Recognition of TrmO by a designed minibinder

The target was TrmO, a tRNA (N6-threonylcarbamoyladenosine(37)-N6)-methyltransferase from Bacillaceae, possibly represented here by a single domain. Its binding site lay across several strands and neighboring loops, where nonpolar side chains sat among charged and polar ones.

Target sequence: MGHITLVSIGKVKTSIKDKSYENWGDIVSEIHIDTPYIEGLEGLSDYSHAIVLFFMDDFRESFDGVWKRKPRGIEELAEKGCFAQRTKYRPNPIGVSVVEVMSIDADRIVVKGLDANDGTPVLDIKPYIPAFDVREDVKVPGWMKGLMENYF

Starting sequence of the 91-residue binder: SSVERAVAAIREAAEKAKNPDDKEAMFRVADAVEELARKYGLDATANIMPVYYEDDPDNPTYYILVKLGNVEVLTSVEGGKISVIVKVYKQ

Modelled complex:
């Protein structure tokens, strides 16, 4: 079985239209949940943070079968596989962000730190739970630390 | 000063608002930021993020994120109504 079908549960509404914006951690956005899924929000307001899974639909057809690329096109860096990076150039351009939940009112969730463009389809929302989502004593390669200095 | 730039940014956004209730509300937000920052000697930054809706493009929701010292204040202005969320962050 090589194909699966997912549904969009809602969309991002934001003032940001270009992912090159700095300080994504300060961006306030709305997530508008489609009517059939609103009941799924019950209890989410008890959490300060959530994990948002979204589909970078503008990049659906940008995957050209090239499995390795230099991170951000930086010439000095060796090529890395798409699964070793958080790149949009991958078979399924699924984005993942941990966001602060500022408020929930009916179908409208106000979040801070969502690095998704206006109109982006939302696939899923999960509560952020430190027992599941935090690990200590982690290692990342040095080139990754350098890339993250200016992202947030 | 950081306060002058933050207040100017909010007032500039207020000048662009098409709904006069939103304009008045945002000027009140700017005045409050200026008053608090000066009274307590705080640095201030402001980021104004309007979210527009296709079926009512003249009435966005304005999200105004203000950092005052170690306090972060998110204000929303929608139809002239001001809603406030205050966060205090430890150093």
């Amino acid at each position: 079985m090589g194909h699966i079908t997912l549904v969009s549960i809602g969309k991002v509404k934001t003032s940001i239209k270009d992912k090159s914006y700095e300080n994504w951690g300060d961006i306030v956005s709305e997530i508008h949940i489609d009517t059939p899924y609103i009941e799924g929000l019950e209890g989410l307001s008890d959490y300060s943070h959530a994990i948002v899974l979204f589909f970078m639909d503008d990049f659906r057809e940008s995957f050209d079968g090239v499995w390795k690329r230099k991170p951000r096109g930086i010439e000095e860096l060796a090529e890395k596989g798409c699964f070793a990076q958080r790149t949009k150039y991958r078979p399924n351009p699924i984005g993942v962000s941990v966001v602060e939940v500022m408020s929930i009112d009916a179908d409208r969730i106000v979040v801070k730190g969502l690095d998704a463009n206006d109109g982006t389809p939302v696939l899923d929302i999960k509560p952020y739970i430190p027992a599941f989502d935090v690990r200590e004593d982690v290692k990342v390669p040095g080139w990754m630390k350098g890339l993250m200095e200016n992202y947030f | 000063s950081s306060v002058e730039r933050a207040v100017a940014a909010i007032r500039e956004a207020a000048e662009k608002a098409k709904n006069p209730d939103d304009k008045e509300a945002m000027f009140r937000v700017a005045d409050a930021v200026e008053e608090l920052a000066r009274k307590y000697g705080l640095d201030a930054t402001a980021n104004i993020m309007p979210v527009y809706y296709e079926d009512d493009p003249d009435n966005p929701t304005y999200y105004i994120l203000v950092k005052l010292g170690n306090v972060e204040v998110l204000t929303s202005v929608e139809g002239g109504k001001i809603s406030v969320i205050v966060k205090v962050y430890k150093q």

The target's strands contributed K13, V28, S29, E30, H32, E100, M102, S103, R108, V110 and K112 to the site, and its loops supplied T14, S15, D26 and I27. Each trial mutated the incumbent, the best design so far, and was compared with it. All structures and changes in binding were computed, and none was tested by experiment.

1. M49K+L65T, in binder strands 1 and 2, made predicted affinity fall sharply. M49 had rested against target I27 and V28, and L65 against target D26 and K112. The variant could not be placed reliably, so its contacts were unknown. Replacing both nonpolar side chains with charged or polar ones probably removed useful packing.

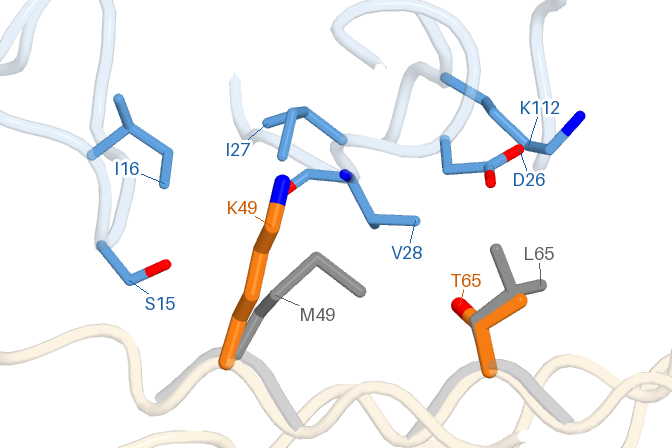
M49K+L65T is laid onto the earlier design's pose near target D26, I27, V28 and K112, with old side chains gray, new ones orange and target residues blue. These views use one predicted model apiece and draw its polar contacts as dashes; the text goes by what most predictions agree on, which may be fewer bonds.

2. With V51W+L65W, predicted affinity fell steeply. V51, in strand 1, had lain against target K13 and T14. With tryptophan there and in place of L65, no dependable binding arrangement emerged, suggesting that at least one position lacked room for so large a ring.

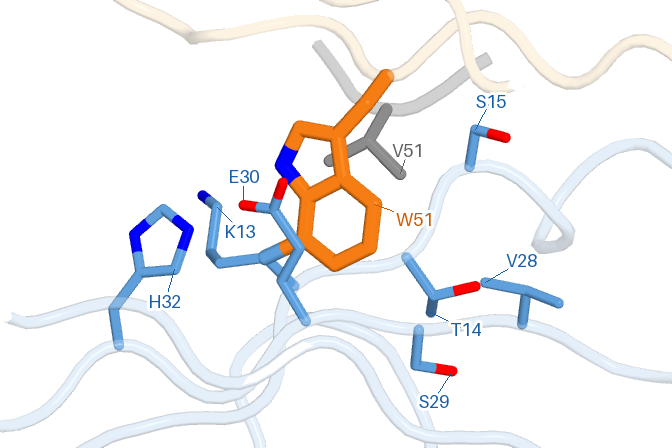
V51W is shown with target K13, T14, S15 and E30.

3. Predicted affinity fell with V51Y+E78D. Binder E78, in strand 3, had formed a salt bridge with target R108, but the variant's placement was uncertain. The shorter aspartate may have reached the arginine poorly, or tyrosine may have crowded the space that valine had occupied beside target K13 and T14.

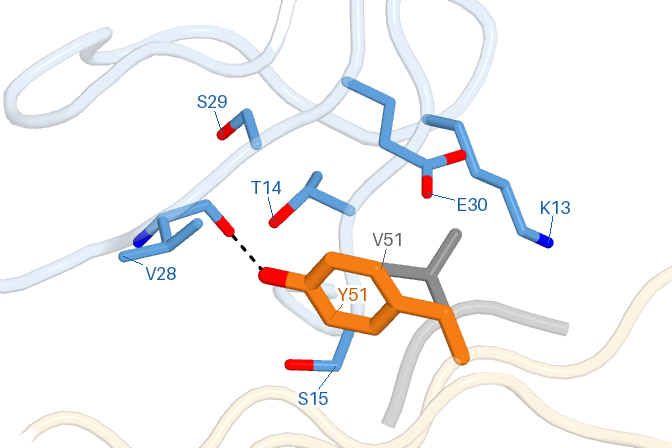
V51Y appears beside target K13, T14, V28 and E30.

4. V86T, in strand 4, left predicted affinity about the same. Threonine kept valine's branched shape while exchanging a methyl group for a hydroxyl, and neither residue touched the target consistently. The starting design remained the incumbent.

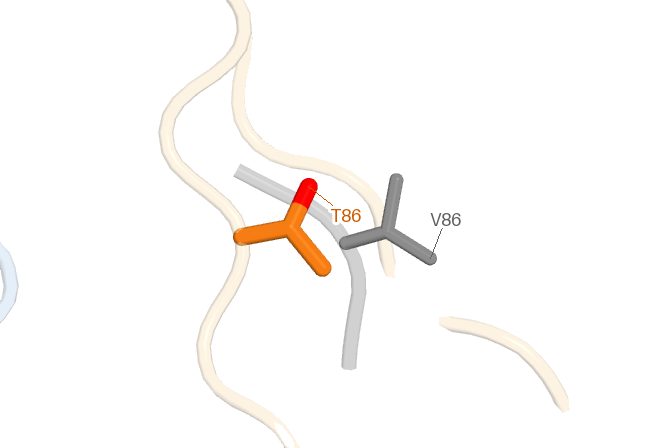
V86T is shown with no target residue close enough to draw.

5. With D43K+M49N, predicted affinity rose, and both mutations were carried forward. Whereas methionine had only packed, N49 made hydrogen bonds to target S15 and the backbone of V28 while still touching I27. Binder N47, P50 and V51 also gained contact with target D26, S15 and E30, respectively. A short polar side chain plausibly seated strand 1 more closely. Loop position 43 had no lasting target contact in either form, although its contribution was not tested separately.

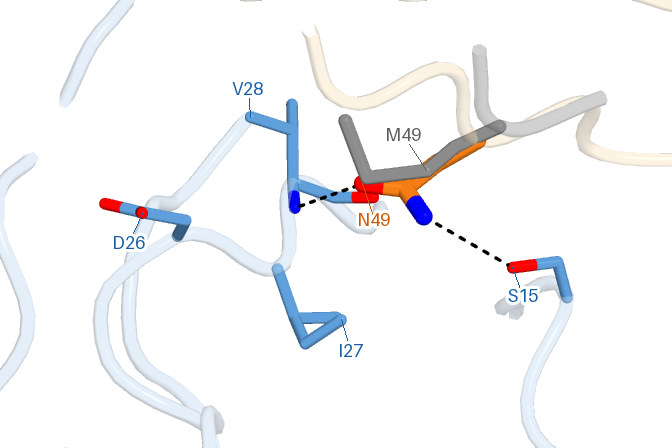
M49N is shown among target S15, D26, I27 and V28.

6. L65G+Y89A brought a large fall in predicted affinity. L65 had covered target D26, V28 and K112, while Y89 in strand 4 had only grazed target E100 and K112. Neither replacement kept contact. The hydrogen bond from binder N49 to target S15 also disappeared, as did the salt bridge from binder K67 to target D26, suggesting that leucine had helped support the polar interactions around it.

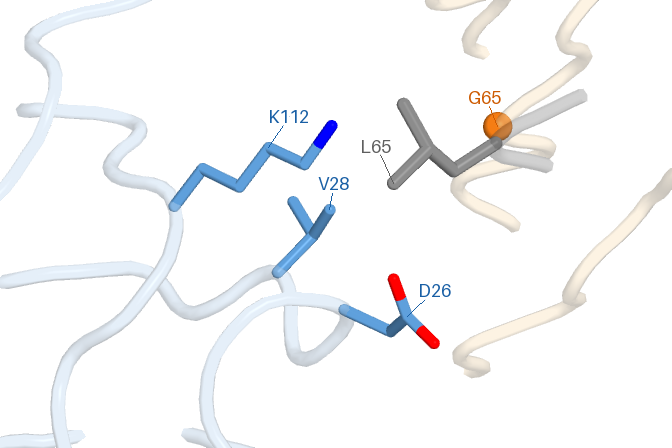
L65G appears opposite target D26, V28 and K112.

7. Predicted affinity rose with E24A+V51I, and this variant became the incumbent. Isoleucine met the same target residues as valine, K13, T14 and E30, and binder N49 gained packing against target V28. The extra carbon may have filled the space better without crowding it. Position 24, in helix 2, made no stable target contact before or after, but an indirect benefit remained possible.

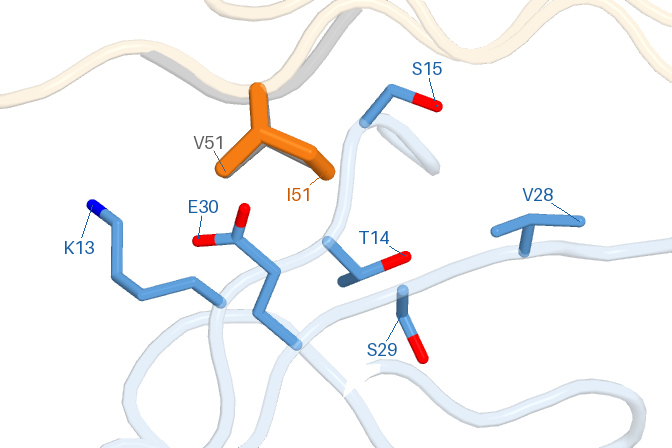
V51I is shown with target K13, T14, S29 and E30.

8. T75V, in strand 3, produced little change in predicted affinity and was not retained. Neither threonine nor its nonpolar counterpart engaged the target steadily. Binder P50 lost its packing against target S15 without evident cost.

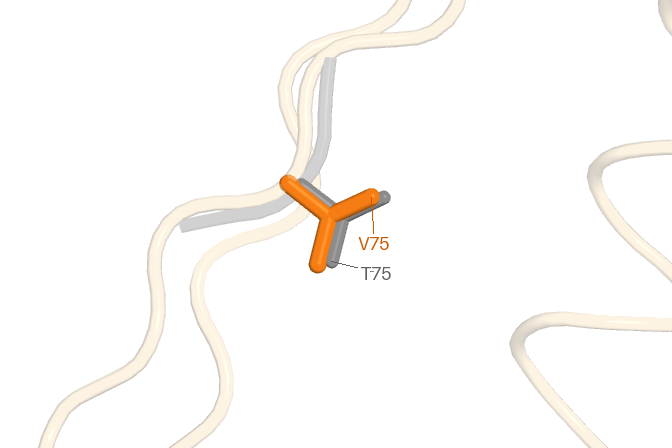
T75V appears with no target residue within drawing range.

9. After N49Q+L65A, predicted affinity fell. The longer glutamine hydrogen-bonded to the backbones of target D26 and V28 but no longer to S15. Alanine gave up leucine's packing, and the bridge from binder K67 to target D26 broke. New contact between binder I51 and target S29 apparently did not compensate, and either mutation could have caused the decline.

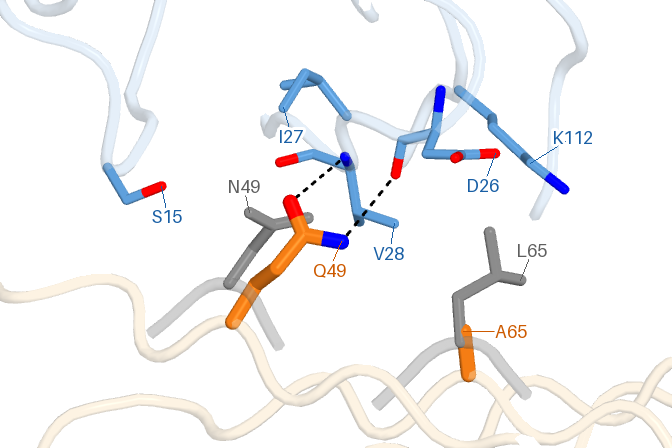
N49Q+L65A is shown near target S15, D26, V28 and K112.

10. P50H+K67N caused predicted affinity to fall markedly. In strand 1, histidine only brushed target S15, against which proline had packed. In strand 2, the short, neutral asparagine scarcely reached target D26 and could not replace lysine's salt bridge. Binder N49 also lost packing against target V28. Since the P50 contact had been dispensable in trial 8, the lost charge pair was a likely cause, although removing proline could also have altered the backbone.

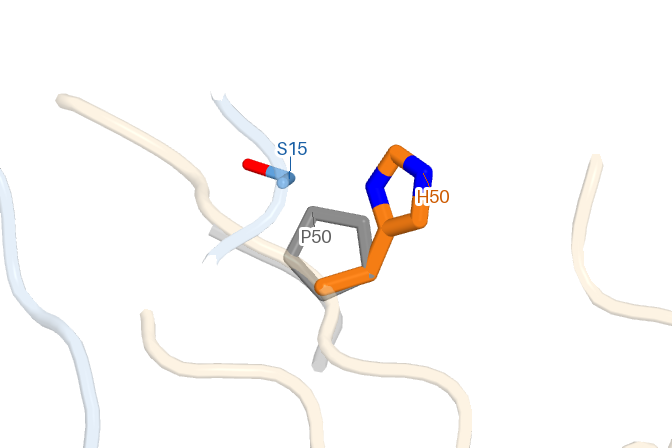
P50H is shown next to target S15.

11. Predicted affinity held roughly steady with N49D, and the incumbent kept asparagine. Aspartate, nearly identical in size, preserved the hydrogen bonds to target S15 and the V28 backbone, along with the packing on V28. Binder N47 gained a hydrogen bond to the backbone of target D26. Reach and the ability to accept hydrogen bonds seemed to matter more at position 49 than neutrality.

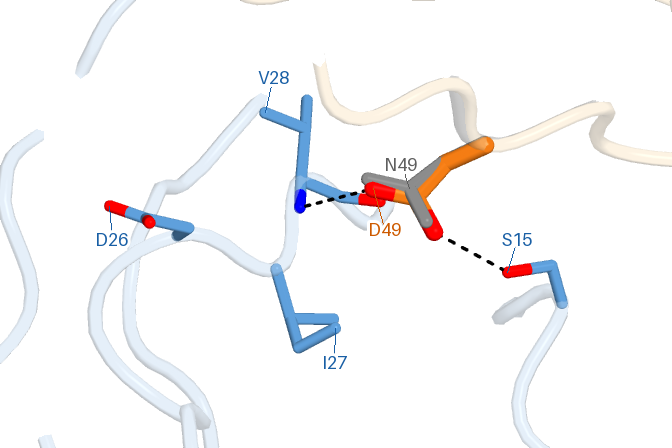
N49D appears among target S15, D26, I27 and V28.

12. N49E+Y52E led to a fall in predicted affinity. E49 still bonded to target S15 but lost both the backbone hydrogen bond and the packing at target V28. Binder loop residue 52 kept its backbone hydrogen bond to target K13. Because aspartate had been tolerated at 49, glutamate's extra length was a likelier fault there than its charge, though losing the tyrosine may have contributed.

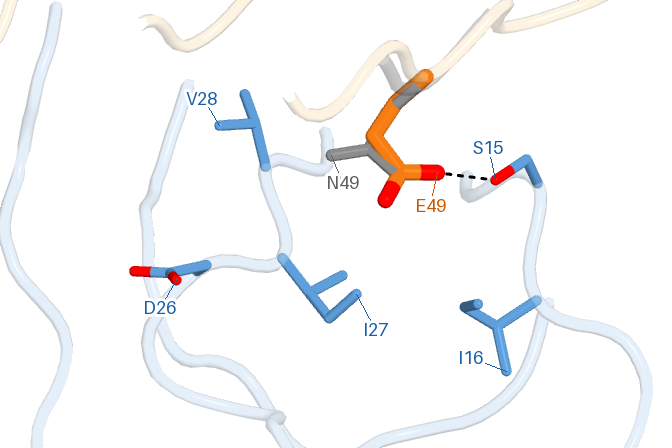
N49E is shown with target S15, I16, D26, I27 and V28.

13. With I51W, predicted affinity fell sharply. Isoleucine had fitted against target K13, T14 and E30, whereas the tryptophan variant had no convincing position on the target. This single mutation supported the suspicion from trials 2 and 3 that an aromatic ring was too bulky here.

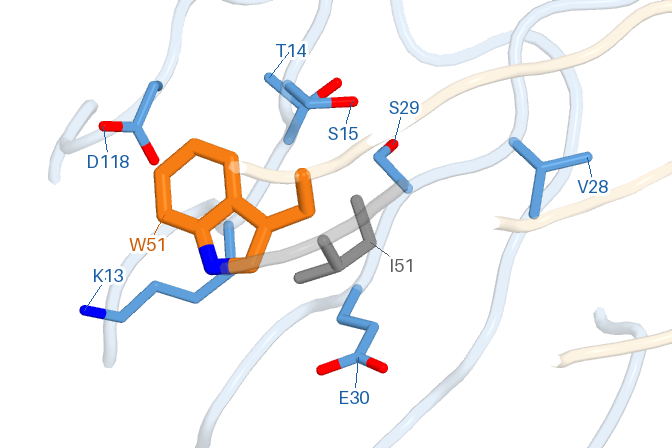
I51W appears near target K13, T14, E30 and D118.

14. I51V+L65P gave a steep fall in predicted affinity. Valine lost contact with target E30, and proline retained only target V28 among leucine's partners. Binder N49 and K67 lost their bonds to target S15 and D26, respectively. Valine had served in earlier incumbents, so the stronger suspect was proline, which lacks a backbone amide hydrogen and often distorts strands.

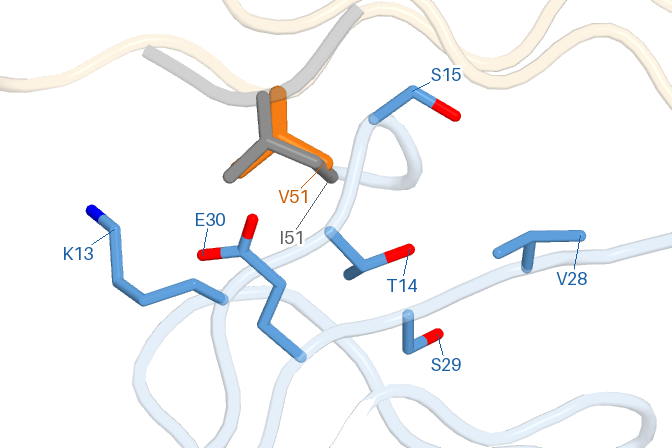
I51V is shown beside target K13, T14, S15 and E30.

15. P20E, in helix 2, left predicted affinity essentially unchanged and was not adopted. Neither proline nor glutamate had a persistent partner on the target, consistent with a position outside the interface.

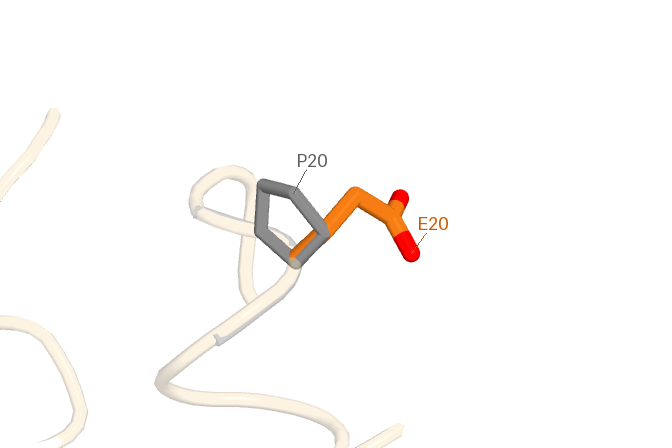
P20E is shown without target residues, none being near enough to draw.

16. Predicted affinity fell greatly with L65S+K67G. Serine made only faint contact with target V28 and K112, and glycine removed the salt bridge to target D26. Binder N49 and P50 also lost their interactions with target S15. Trimming these strand 2 side chains appeared to loosen strand 1 as well.

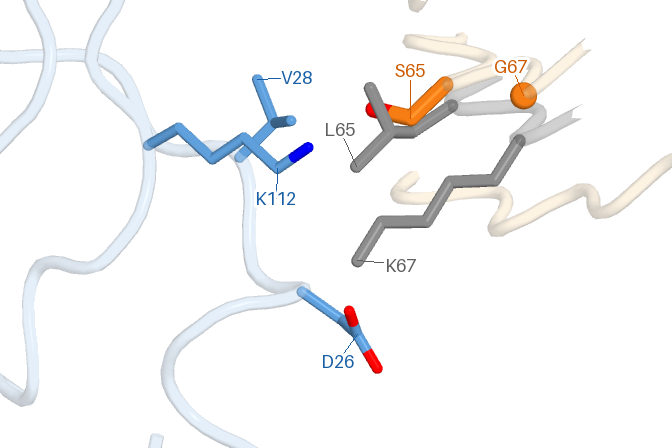
L65S+K67G appears opposite target D26, V28 and K112.

17. V86T was tried again, now on the later incumbent, and predicted affinity rose. The mutation was kept. Unlike valine, threonine packed against target M102. Meanwhile, binder K87 lost its salt bridge to target E100, and binder K90 approached the like-charged target K112. The new packing may have outweighed these changes, but the contacts did not explain why it had been absent in trial 4.

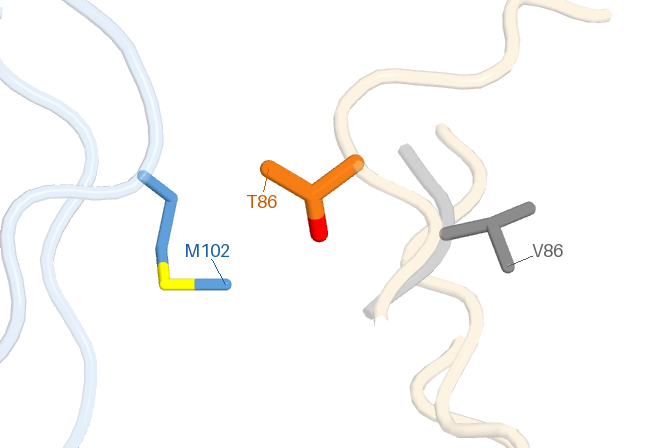
V86T is shown next to target M102.

18. With T61Y+I85S, predicted affinity fell far below the incumbent's. In strand 2, T61 had only skimmed target E30, whereas tyrosine lay against target R108. In strand 4, serine lost isoleucine's contact with target M102, and the neighboring T86 lost its own. Binder Y53 gave up its packing on target E30 and its hydrogen bond to target R108, although binder K87 regained its bridge to target E100. Uncovering the methionine, disturbing Y53, or both could have accounted for the fall.

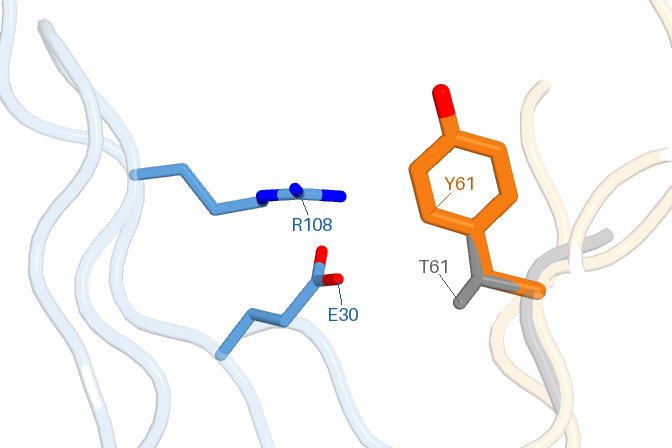
T61Y appears with target E30 and R108.

The best design came from trial 17 and carried E24A+D43K+M49N+V51I+V86T. Its predicted affinity was far above that of the start, and its interface was modeled with confidence.

Final sequence: SSVERAVAAIREAAEKAKNPDDKAAMFRVADAVEELARKYGLKATANINPIYYEDDPDNPTYYILVKLGNVEVLTSVEGGKISVITKVYKQ

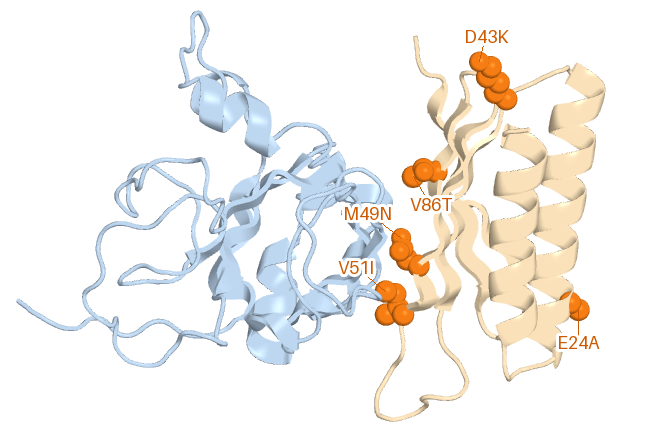
The whole final complex is shown with the target pale blue, the binder pale orange and the side chains that differ from the start as orange spheres.

On binder strand 1, the predictions favored closely sized side chains. Position 49 suited asparagine or aspartate, which linked target S15 to the V28 backbone, and position 51 suited a branched aliphatic residue, apparently best isoleucine, against target K13, T14 and E30. On strand 2 they favored leucine at 65, against target D26 and K112, and lysine at 67, paired with D26. On strand 4 they favored I85 and, in the later background, T86 against target M102. The case for L65, K67 and I85 rested on paired mutations. Binder Y53 and Y63, hydrogen-bonded to target E30, and binder L74, against target V28 and M102, also carried the interface but were never varied.

The predictions argued against aromatic rings at binder position 51 and against the long polar side chains of lysine, glutamine and glutamate at 49. They likewise disfavored every variant that replaced L65, removed the positive charge at 67 or put a small polar residue at 85.